# Designing a minibinder against FliJ

This site on the flagellar protein FliJ from Thermodesulfobacteriota presents two kinds of chemistry. A helical face mixes nonpolar side chains with arginines and lysines, while a neighboring extended segment exposes backbone groups that need hydrogen-bond partners. A binder has to cover the greasy patches without stranding polar groups away from water.

Target sequence: MSIRLLAIELYRAQKKVHTLSDQLENAAIKEKERLRGELRAAEAECRQLRRMIDAQKESAEDRVVFNRFLSGK

Starting design, an 89-residue minibinder: SPMYRVRIEVFVVDIFKPPEIREKAEAVLRGLGVEVTTEESDGVITFNTIKPLTMREVMRIINSLLALARGNKDMANEFEVTEVQPDEQ

Co-folded model of the target and the binder:
């Protein structure tokens, strides 16, 4: 999976964490347990994606693409 | 001698940092004297170089932005280097 796709997915997962955190702060007592479960899952997703991105940044292989077709001559 | 354009994608992996990361990337490009068009969507900041560049200039851009990303855990880059055709002006 490319660093581009991982980064986009992490950005989206972080938005989910912040949305759920806001919802949990204002939630009625009966909704808090469900929201805590969803928040915990979203935070775990962020940690996993971050680890994958950090591993890819240690590698140089996805940083530069030379977009040049080869000459037929 | 061949000339090039570079498409630079800067990925910002913290939802609160796109303005900060954009400013840092723009400062690097400004310090190198590189003119770009810029667009931003959902944590991806895209720069496209305007004037044709030599390979030396391309490598200065790439190396400078890679160094910036190494110093910033919330930033990652991708670069697409395209050779300018003689008849494209």
């Amino acid at each position: 999976m490319s660093i581009r796709l991982l980064a986009i997915e992490l950005y989206r997962a972080q938005k989910k964490v912040h949305t759920l955190s806001d919802q949990l702060e204002n939630a009625a007592i009966k909704e808090k347990e469900r929201l805590r479960g969803e928040l915990r899952a979203a935070e775990a997703e962020c940690r996993q994606l971050r680890r994958m991105i950090d591993a890819q940044k240690e590698s140089a292989e996805d940083r530069v693409v030379f977009n040049r077709f080869l000459s037929g001559k | 001698s061949p000339m090039y354009r570079v498409r630079i994608e800067v990925f910002v992996v913290d939802i609160f940092k796109p303005p900060e990361i954009r400013e840092k990337a723009e400062a690097v490009l400004r310090g190198l004297g590189v003119e770009v068009t810029t667009e931003e969507s959902d944590g991806v900041i895209t720069f496209n170089t305007i004037k044709p560049l030599t390979m030396r200039e391309v490598m200065r851009i790439i190396n400078s932005l890679l160094a910036l990303a190494r110093g910033n855990k919330d930033m990652a880059n991708e670069f697409e280097v395209t050779e300018v055709q003689p008849d494209e002006q």

All structures and outcomes here are computed, so they are plausible predictions that no measurement has checked.

In the starting design, binder Phe11, Val13, Ile15 and Phe16 lie along the target's first helix. The binder's fourth strand pairs with the target strand running from Arg63 to Asn67, and its second helix covers that strand's side chains. Each candidate is made from the best design so far and compared with it.

## The strand pairing and the helical face

The first candidate combines Ala69Trp and Phe79Tyr, and its predicted affinity falls below that of the starting design. Before the edits, Ala69 in the binder's second helix makes a backbone hydrogen bond to target Lys57. Binder Phe79 pairs its backbone with target Arg63 and Val65 and rests its ring on Val64. The variant cannot be placed reliably, so crowding by tryptophan or burial of the tyrosine hydroxyl remains conjecture.

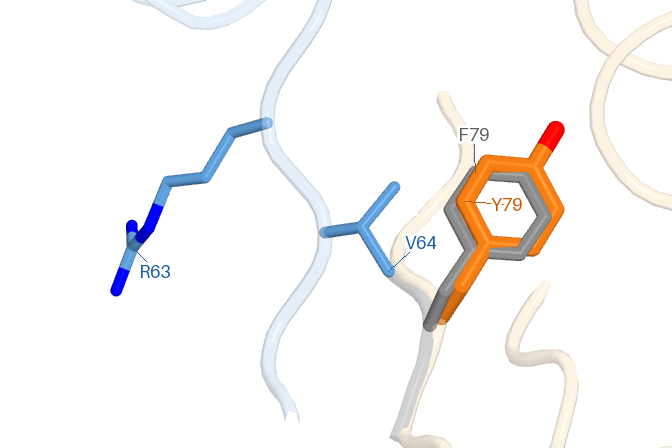
Binder Phe79Tyr near target Arg63 and Val64, with the old side chain gray, the new one orange and target residues blue, as in all the close-ups. Dashes in these pictures mark polar contacts in a single prediction; the text counts only contacts that most of the models share.

The Phe11Arg and Glu83Asp candidate is modelled to bind the target far worse. Phe11, on the binder's first strand, lies against target Arg4 and Ala7, and binder Glu83 forms a salt bridge with target Arg68. No dependable pose emerges for the variant. The new arginine may be repelled by target Arg4, and the shorter aspartate may fall short of its partner.

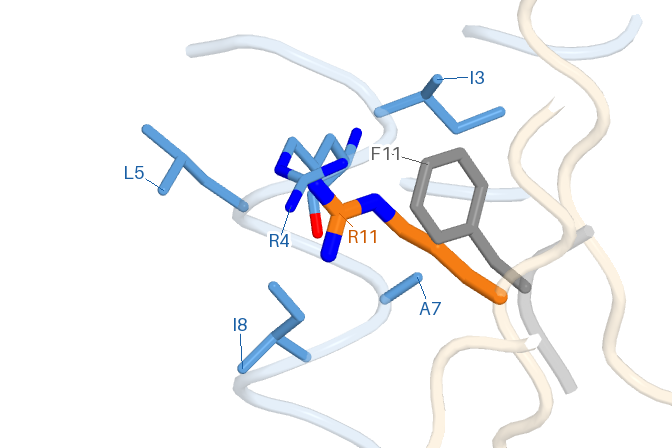
Binder Phe11Arg, laid onto the earlier design's pose, near target Ile3, Arg4, Ala7 and Ile8.

With Phe79Trp and Glu80Gly, the binder is expected to bind less tightly. Both sit in the pairing strand, where Phe79 meets target Val64 and Glu80 hydrogen-bonds to target Asn67. The new contacts are uncertain, but glycine generally destabilizes strands, and tryptophan may be too bulky here. The starting design stays in place.

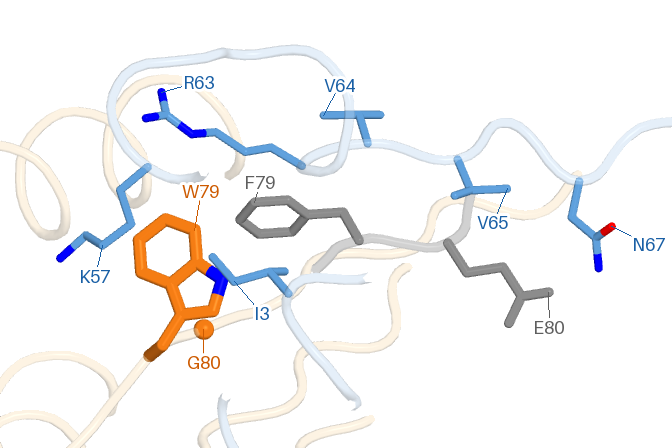
Binder Phe79Trp and Glu80Gly, laid onto the earlier design's pose, with target Arg63, Val64, Val65 and Asn67.

Val13Phe with Leu66Lys is predicted to make a much tighter binder. In the loop after the binder's first strand, valine touches target Ala7 and Leu10. Phenylalanine spans target Ile3, Ala7 and Ile53 and keeps the backbone hydrogen bonds to Gln14 and Arg50. In the binder's second helix, Leu66 leans on target Arg63, whereas lysine forms a salt bridge with target Glu61 and lies against Asp62. Binder Asn77 also gains hydrogen bonds to that aspartate.

A better-filled nonpolar patch and a matched charge could both help, and their shares cannot be separated. Both edits are carried forward.

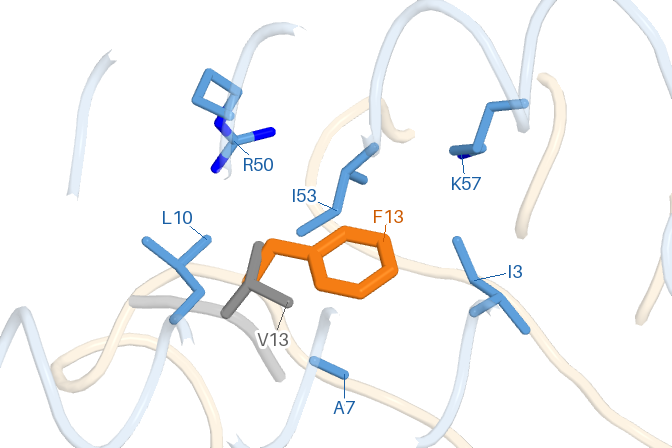
Binder Val13Phe among target Ile3, Ala7, Leu10, Arg50 and Ile53.

In our calculations, Phe13Ser with Glu83Leu is predicted to weaken binding sharply. Serine sits by target Ala7 and Leu10 but gives up Ile3, Ile53 and the backbone bond to Arg50. Binder Glu83, which in the best design so far pairs its backbone with target Asn67, becomes a leucine that only grazes the target's tail. The whole binder shifts, and its Glu9 loses a salt bridge to target Arg4. Removing the ring plausibly removes an anchor, though either edit could contribute.

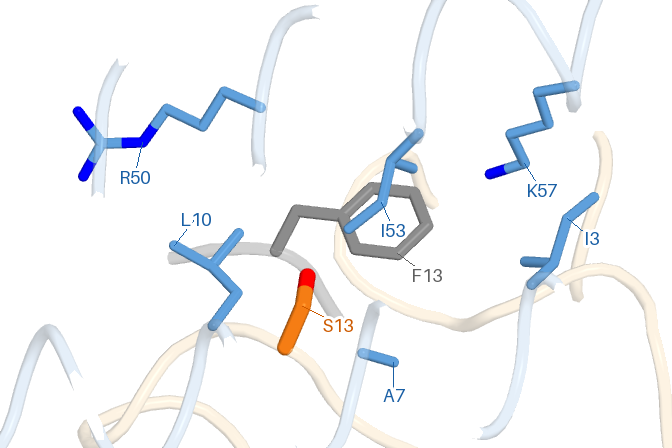
Binder Phe13Ser with target Ile3, Ala7, Leu10, Arg50 and Ile53.

## Around target Tyr11 and Gln14

The Asp14Gln candidate's computed affinity sinks below that of the best design so far. This binder loop residue only brushes target Gln14 in either form, but neighboring binder Phe13 loses its backbone hydrogen bond to target Arg50. Aspartate may therefore help by holding the loop in shape.

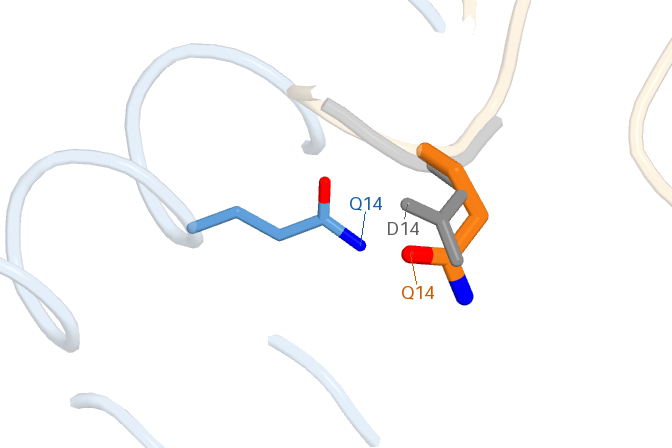
Binder Asp14Gln beside the target's Gln14.

For Ile15Thr, the prediction is that it binds the target worse. At the start of the binder's first helix, both side chains contact target Tyr11 and Gln14, and the backbone bond to Gln14 persists. The contacts do not explain the drop, although a smaller, more polar threonine would probably cover the tyrosine ring less well.

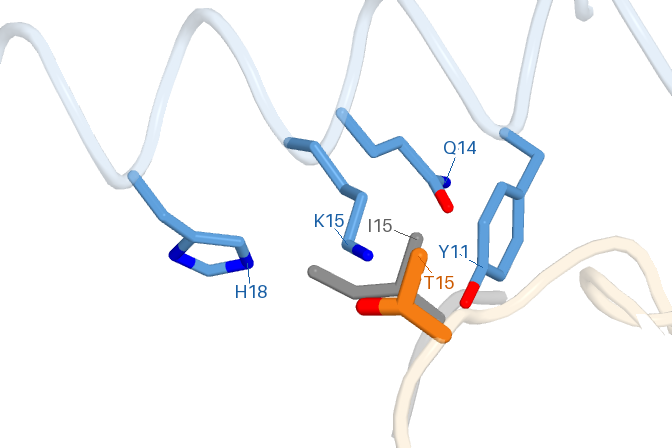
Binder Ile15Thr with target Tyr11, Gln14, Lys15 and His18.

With Asp42Glu, the binder is expected to hold on more tightly. Aspartate in this binder loop rests against target Tyr11. Glutamate keeps that contact and adds a salt bridge to target Arg12, presumably because its extra methylene brings the same charge within reach. This edit is carried forward.

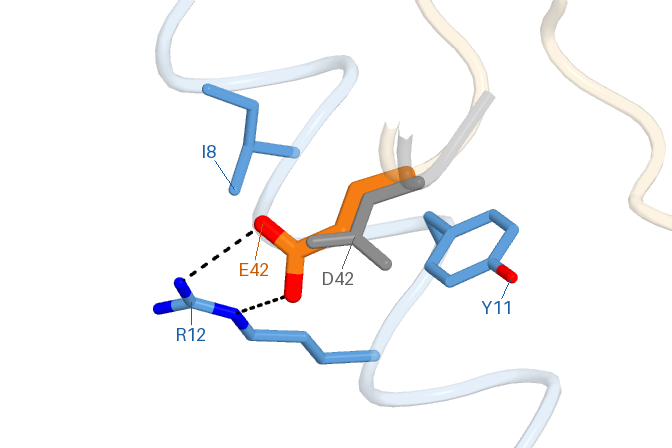
Binder Asp42Glu near target Ile8, Tyr11 and Arg12.

## The target's acidic loop and adjoining strand

Arg7Glu with Asn77Ala is predicted to give a looser binder. Binder position 7, on the first strand, has no lasting contact with the target either way. Asn77, in the fourth strand, hydrogen-bonds to target Asp62, while alanine loses that grip and merely skims Glu61. The salt bridge from binder Lys66 to target Glu61 also disappears. The missing amide is a plausible cause, but the charge reversal may act indirectly.

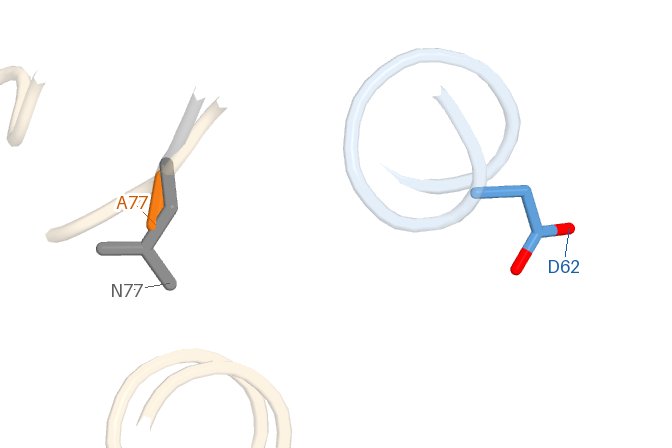
Binder Asn77Ala beside target Asp62.

Our calculations predict that Glu78Ile weakens binding greatly. Both residues lie against target Arg63 from the binder's fourth strand, but isoleucine cannot complement its positive charge. Losses also appear elsewhere: binder Phe11 leaves target Ile3, and binder Ala69 and Asn77 lose backbone bonds to target Lys57 and Asp62, respectively. The glutamate may help seat this whole stretch of the interface.

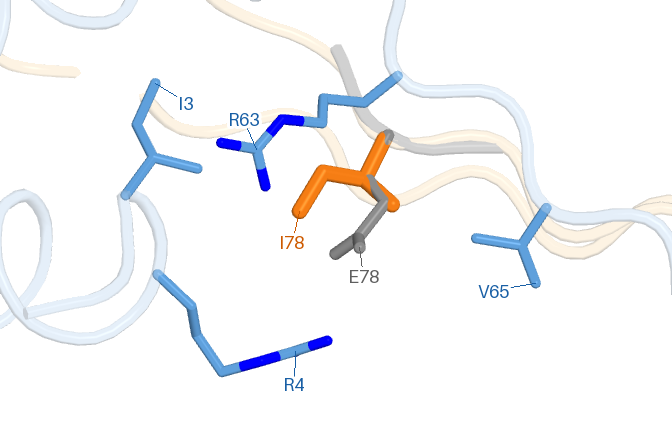
Binder Glu78Ile with target Ile3, Arg4, Arg63 and Val65.

The predicted affinity of the Lys66Gln and Asn77Pro candidate drops far below that of the best design so far. Binder Lys66 bridges to target Glu61 and binder Asn77 bonds to target Asp62, whereas their replacements make only glancing contact. Glutamine lacks the charge, and proline has no backbone NH and fits poorly in strands, so either could loosen the hold on the acidic loop.

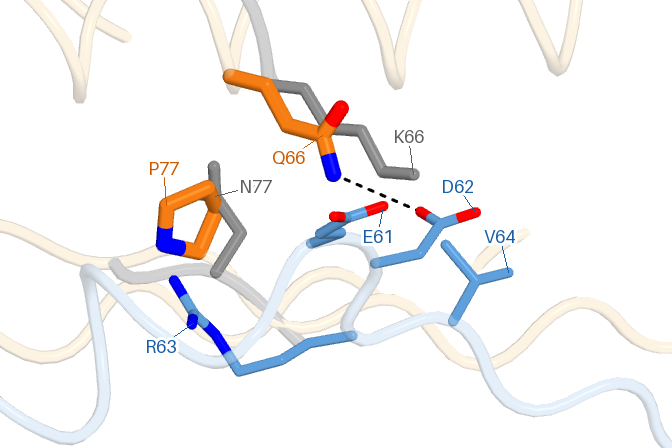
Binder Lys66Gln and Asn77Pro near target Glu61, Asp62, Arg63 and Val64.

## Across the helical face and the interface edges

The candidate carrying Phe16Tyr and Val81Leu is modelled to bind worse. In the binder's first helix, Phe16 rests on target His18, and tyrosine trades that packing for a hydrogen bond. Binder Leu81 retains valine's backbone pairing with target Val65 and Asn67 and its contact with Phe66. These contacts offer no clear cause. The new bond may not repay the loss of water, or leucine may suit the strand less well than β-branched valine.

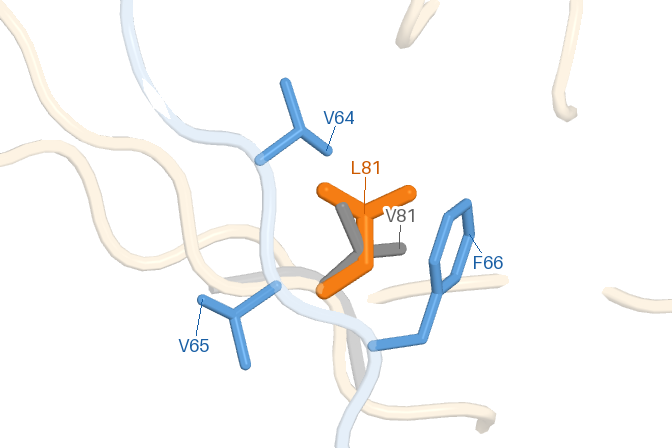
Binder Val81Leu against target Val64, Val65 and Phe66.

With Phe11Tyr and Pro18Ile, tighter binding is expected. The binder's new Tyr11 keeps the ring's contacts with target Ile3, Arg4 and Ala7. In the binder's first helix, Pro18 has no consistent partner, while isoleucine reaches the target's Tyr11. Binder Glu42 and Val44 also settle against target Ile8, and a backbone bond to target Lys57 passes from binder Ala69 to Lys73. Broader coverage of the helix may explain the gain, though neither edit is tested alone. Both are carried forward.

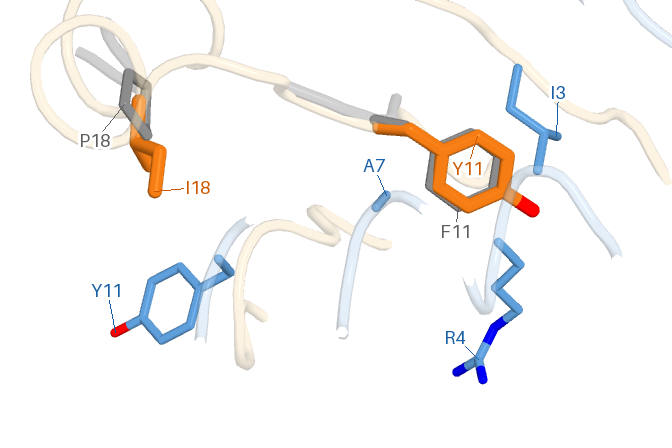
Binder Phe11Tyr and Pro18Ile with target Ile3, Arg4, Ala7 and Tyr11.

Phe13Tyr with Thr82Leu likely makes a looser binder, according to the model. Binder Tyr13 still meets target Ala7, Leu10 and Ile53, but loses phenylalanine's contact with Ile3 and the backbone bond to Arg50. Binder position 82, in the fourth strand, touches target Asn67 either way, and binder Lys66 loses its salt bridge. The added hydroxyl may sit poorly in the nonpolar patch, although the leucine could share responsibility.

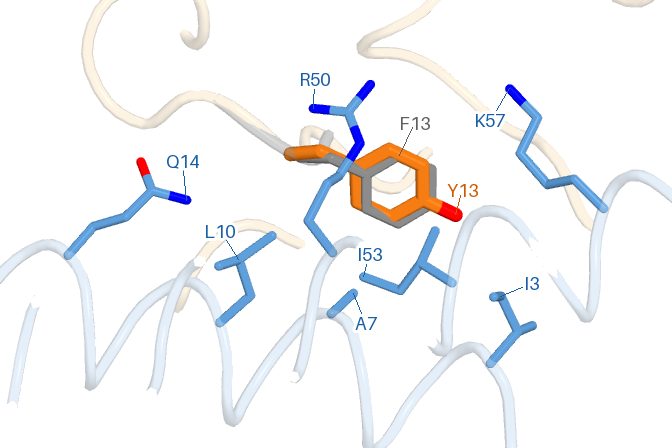
Binder Phe13Tyr among target Ile3, Ala7, Leu10, Gln14, Arg50 and Ile53.

In our calculations, Glu42Tyr with Gln85Leu is predicted to weaken binding by a wide margin. Binder Tyr42 stays against target Ile8 and Tyr11 but cannot form glutamate's salt bridge to Arg12. Near the binder's C terminus, Gln85 and Leu85 both contact target Phe69. Binder Lys66 and Asn77 also lose bonds to the target's acidic loop. The result fits a need for a long acidic side chain at position 42, without isolating it.

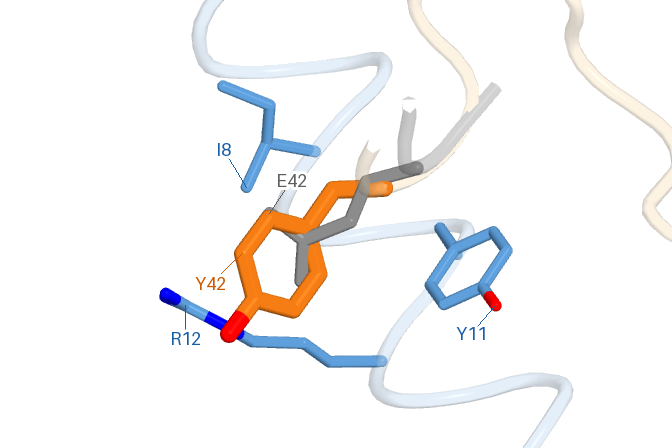
Binder Glu42Tyr near target Ile8, Tyr11 and Arg12.

The Val81Trp and Glu83Gln candidate's expected affinity falls below that of the best design so far. Binder Val81 pairs with target Val65 and Asn67 and touches Phe66, whereas tryptophan only leans on Asn67. Binder Gln83 loses glutamate's backbone bond to target Asn67 and hardly reaches the residues beyond it. Binder Met55 and Ile62 also come away from target Phe66 and Val64. The bulky indole may pry this end of the pairing open, though both edits could play a part.

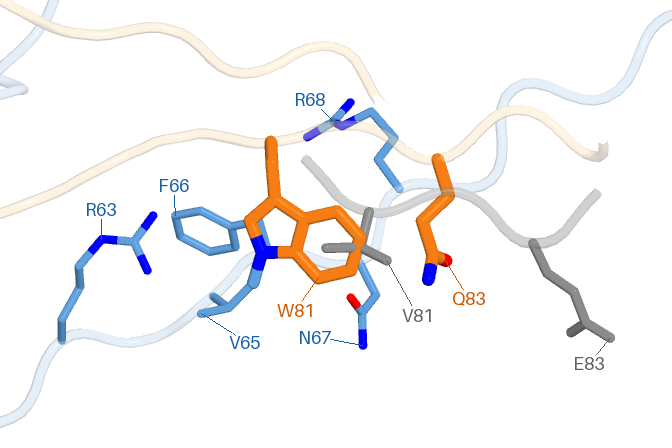
Binder Val81Trp and Glu83Gln, with the old binder laid onto the new pose, near target Val65, Phe66, Asn67 and Arg68.

## The whole interface

The best design overall carries Phe11Tyr, Val13Phe, Pro18Ile, Asp42Glu and Leu66Lys. It is predicted to bind far better than the start, with a confidently modelled interface.

Its sequence: SPMYRVRIEVYVFDIFKIPEIREKAEAVLRGLGVEVTTEESEGVITFNTIKPLTMREVMRIINSLKALARGNKDMANEFEVTEVQPDEQ

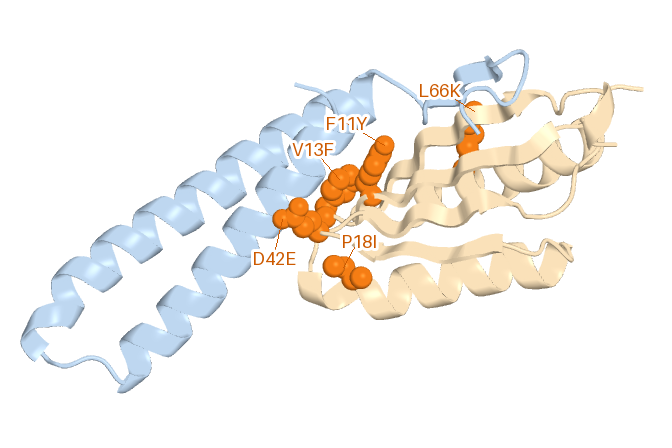
The final complex, with the target pale blue, the binder pale orange and side chains that differ from the start as orange spheres.

On the helical face, the predictions favor phenylalanine at binder position 13, spanning target Ile3, Ala7, Leu10 and Ile53, with an aromatic ring at 11 and aspartate retained at 14. They favor isoleucines at binder positions 15 and 18 over target Tyr11, and a glutamate at 42 that can reach target Arg12.

At the acidic loop, they favor binder Lys66 facing target Glu61, binder Asn77 bonding to target Asp62, and binder Glu78, which forms a salt bridge with target Arg63 in the final design. Along the strand, they favor intact backbone pairing through binder Phe79, Val81 and Glu83, with nonpolar side chains covering target Val64 and Phe66.

The predictions disfavor serine or tyrosine at binder position 13, arginine at 11, threonine at 15, larger side chains at 79 and 81, glycine or proline in the pairing strand, and removal of the matched charges. Only positions 14, 15, 42 and 78 are tested by single edits, so the other preferences are inferred from paired edits and their modelled contacts.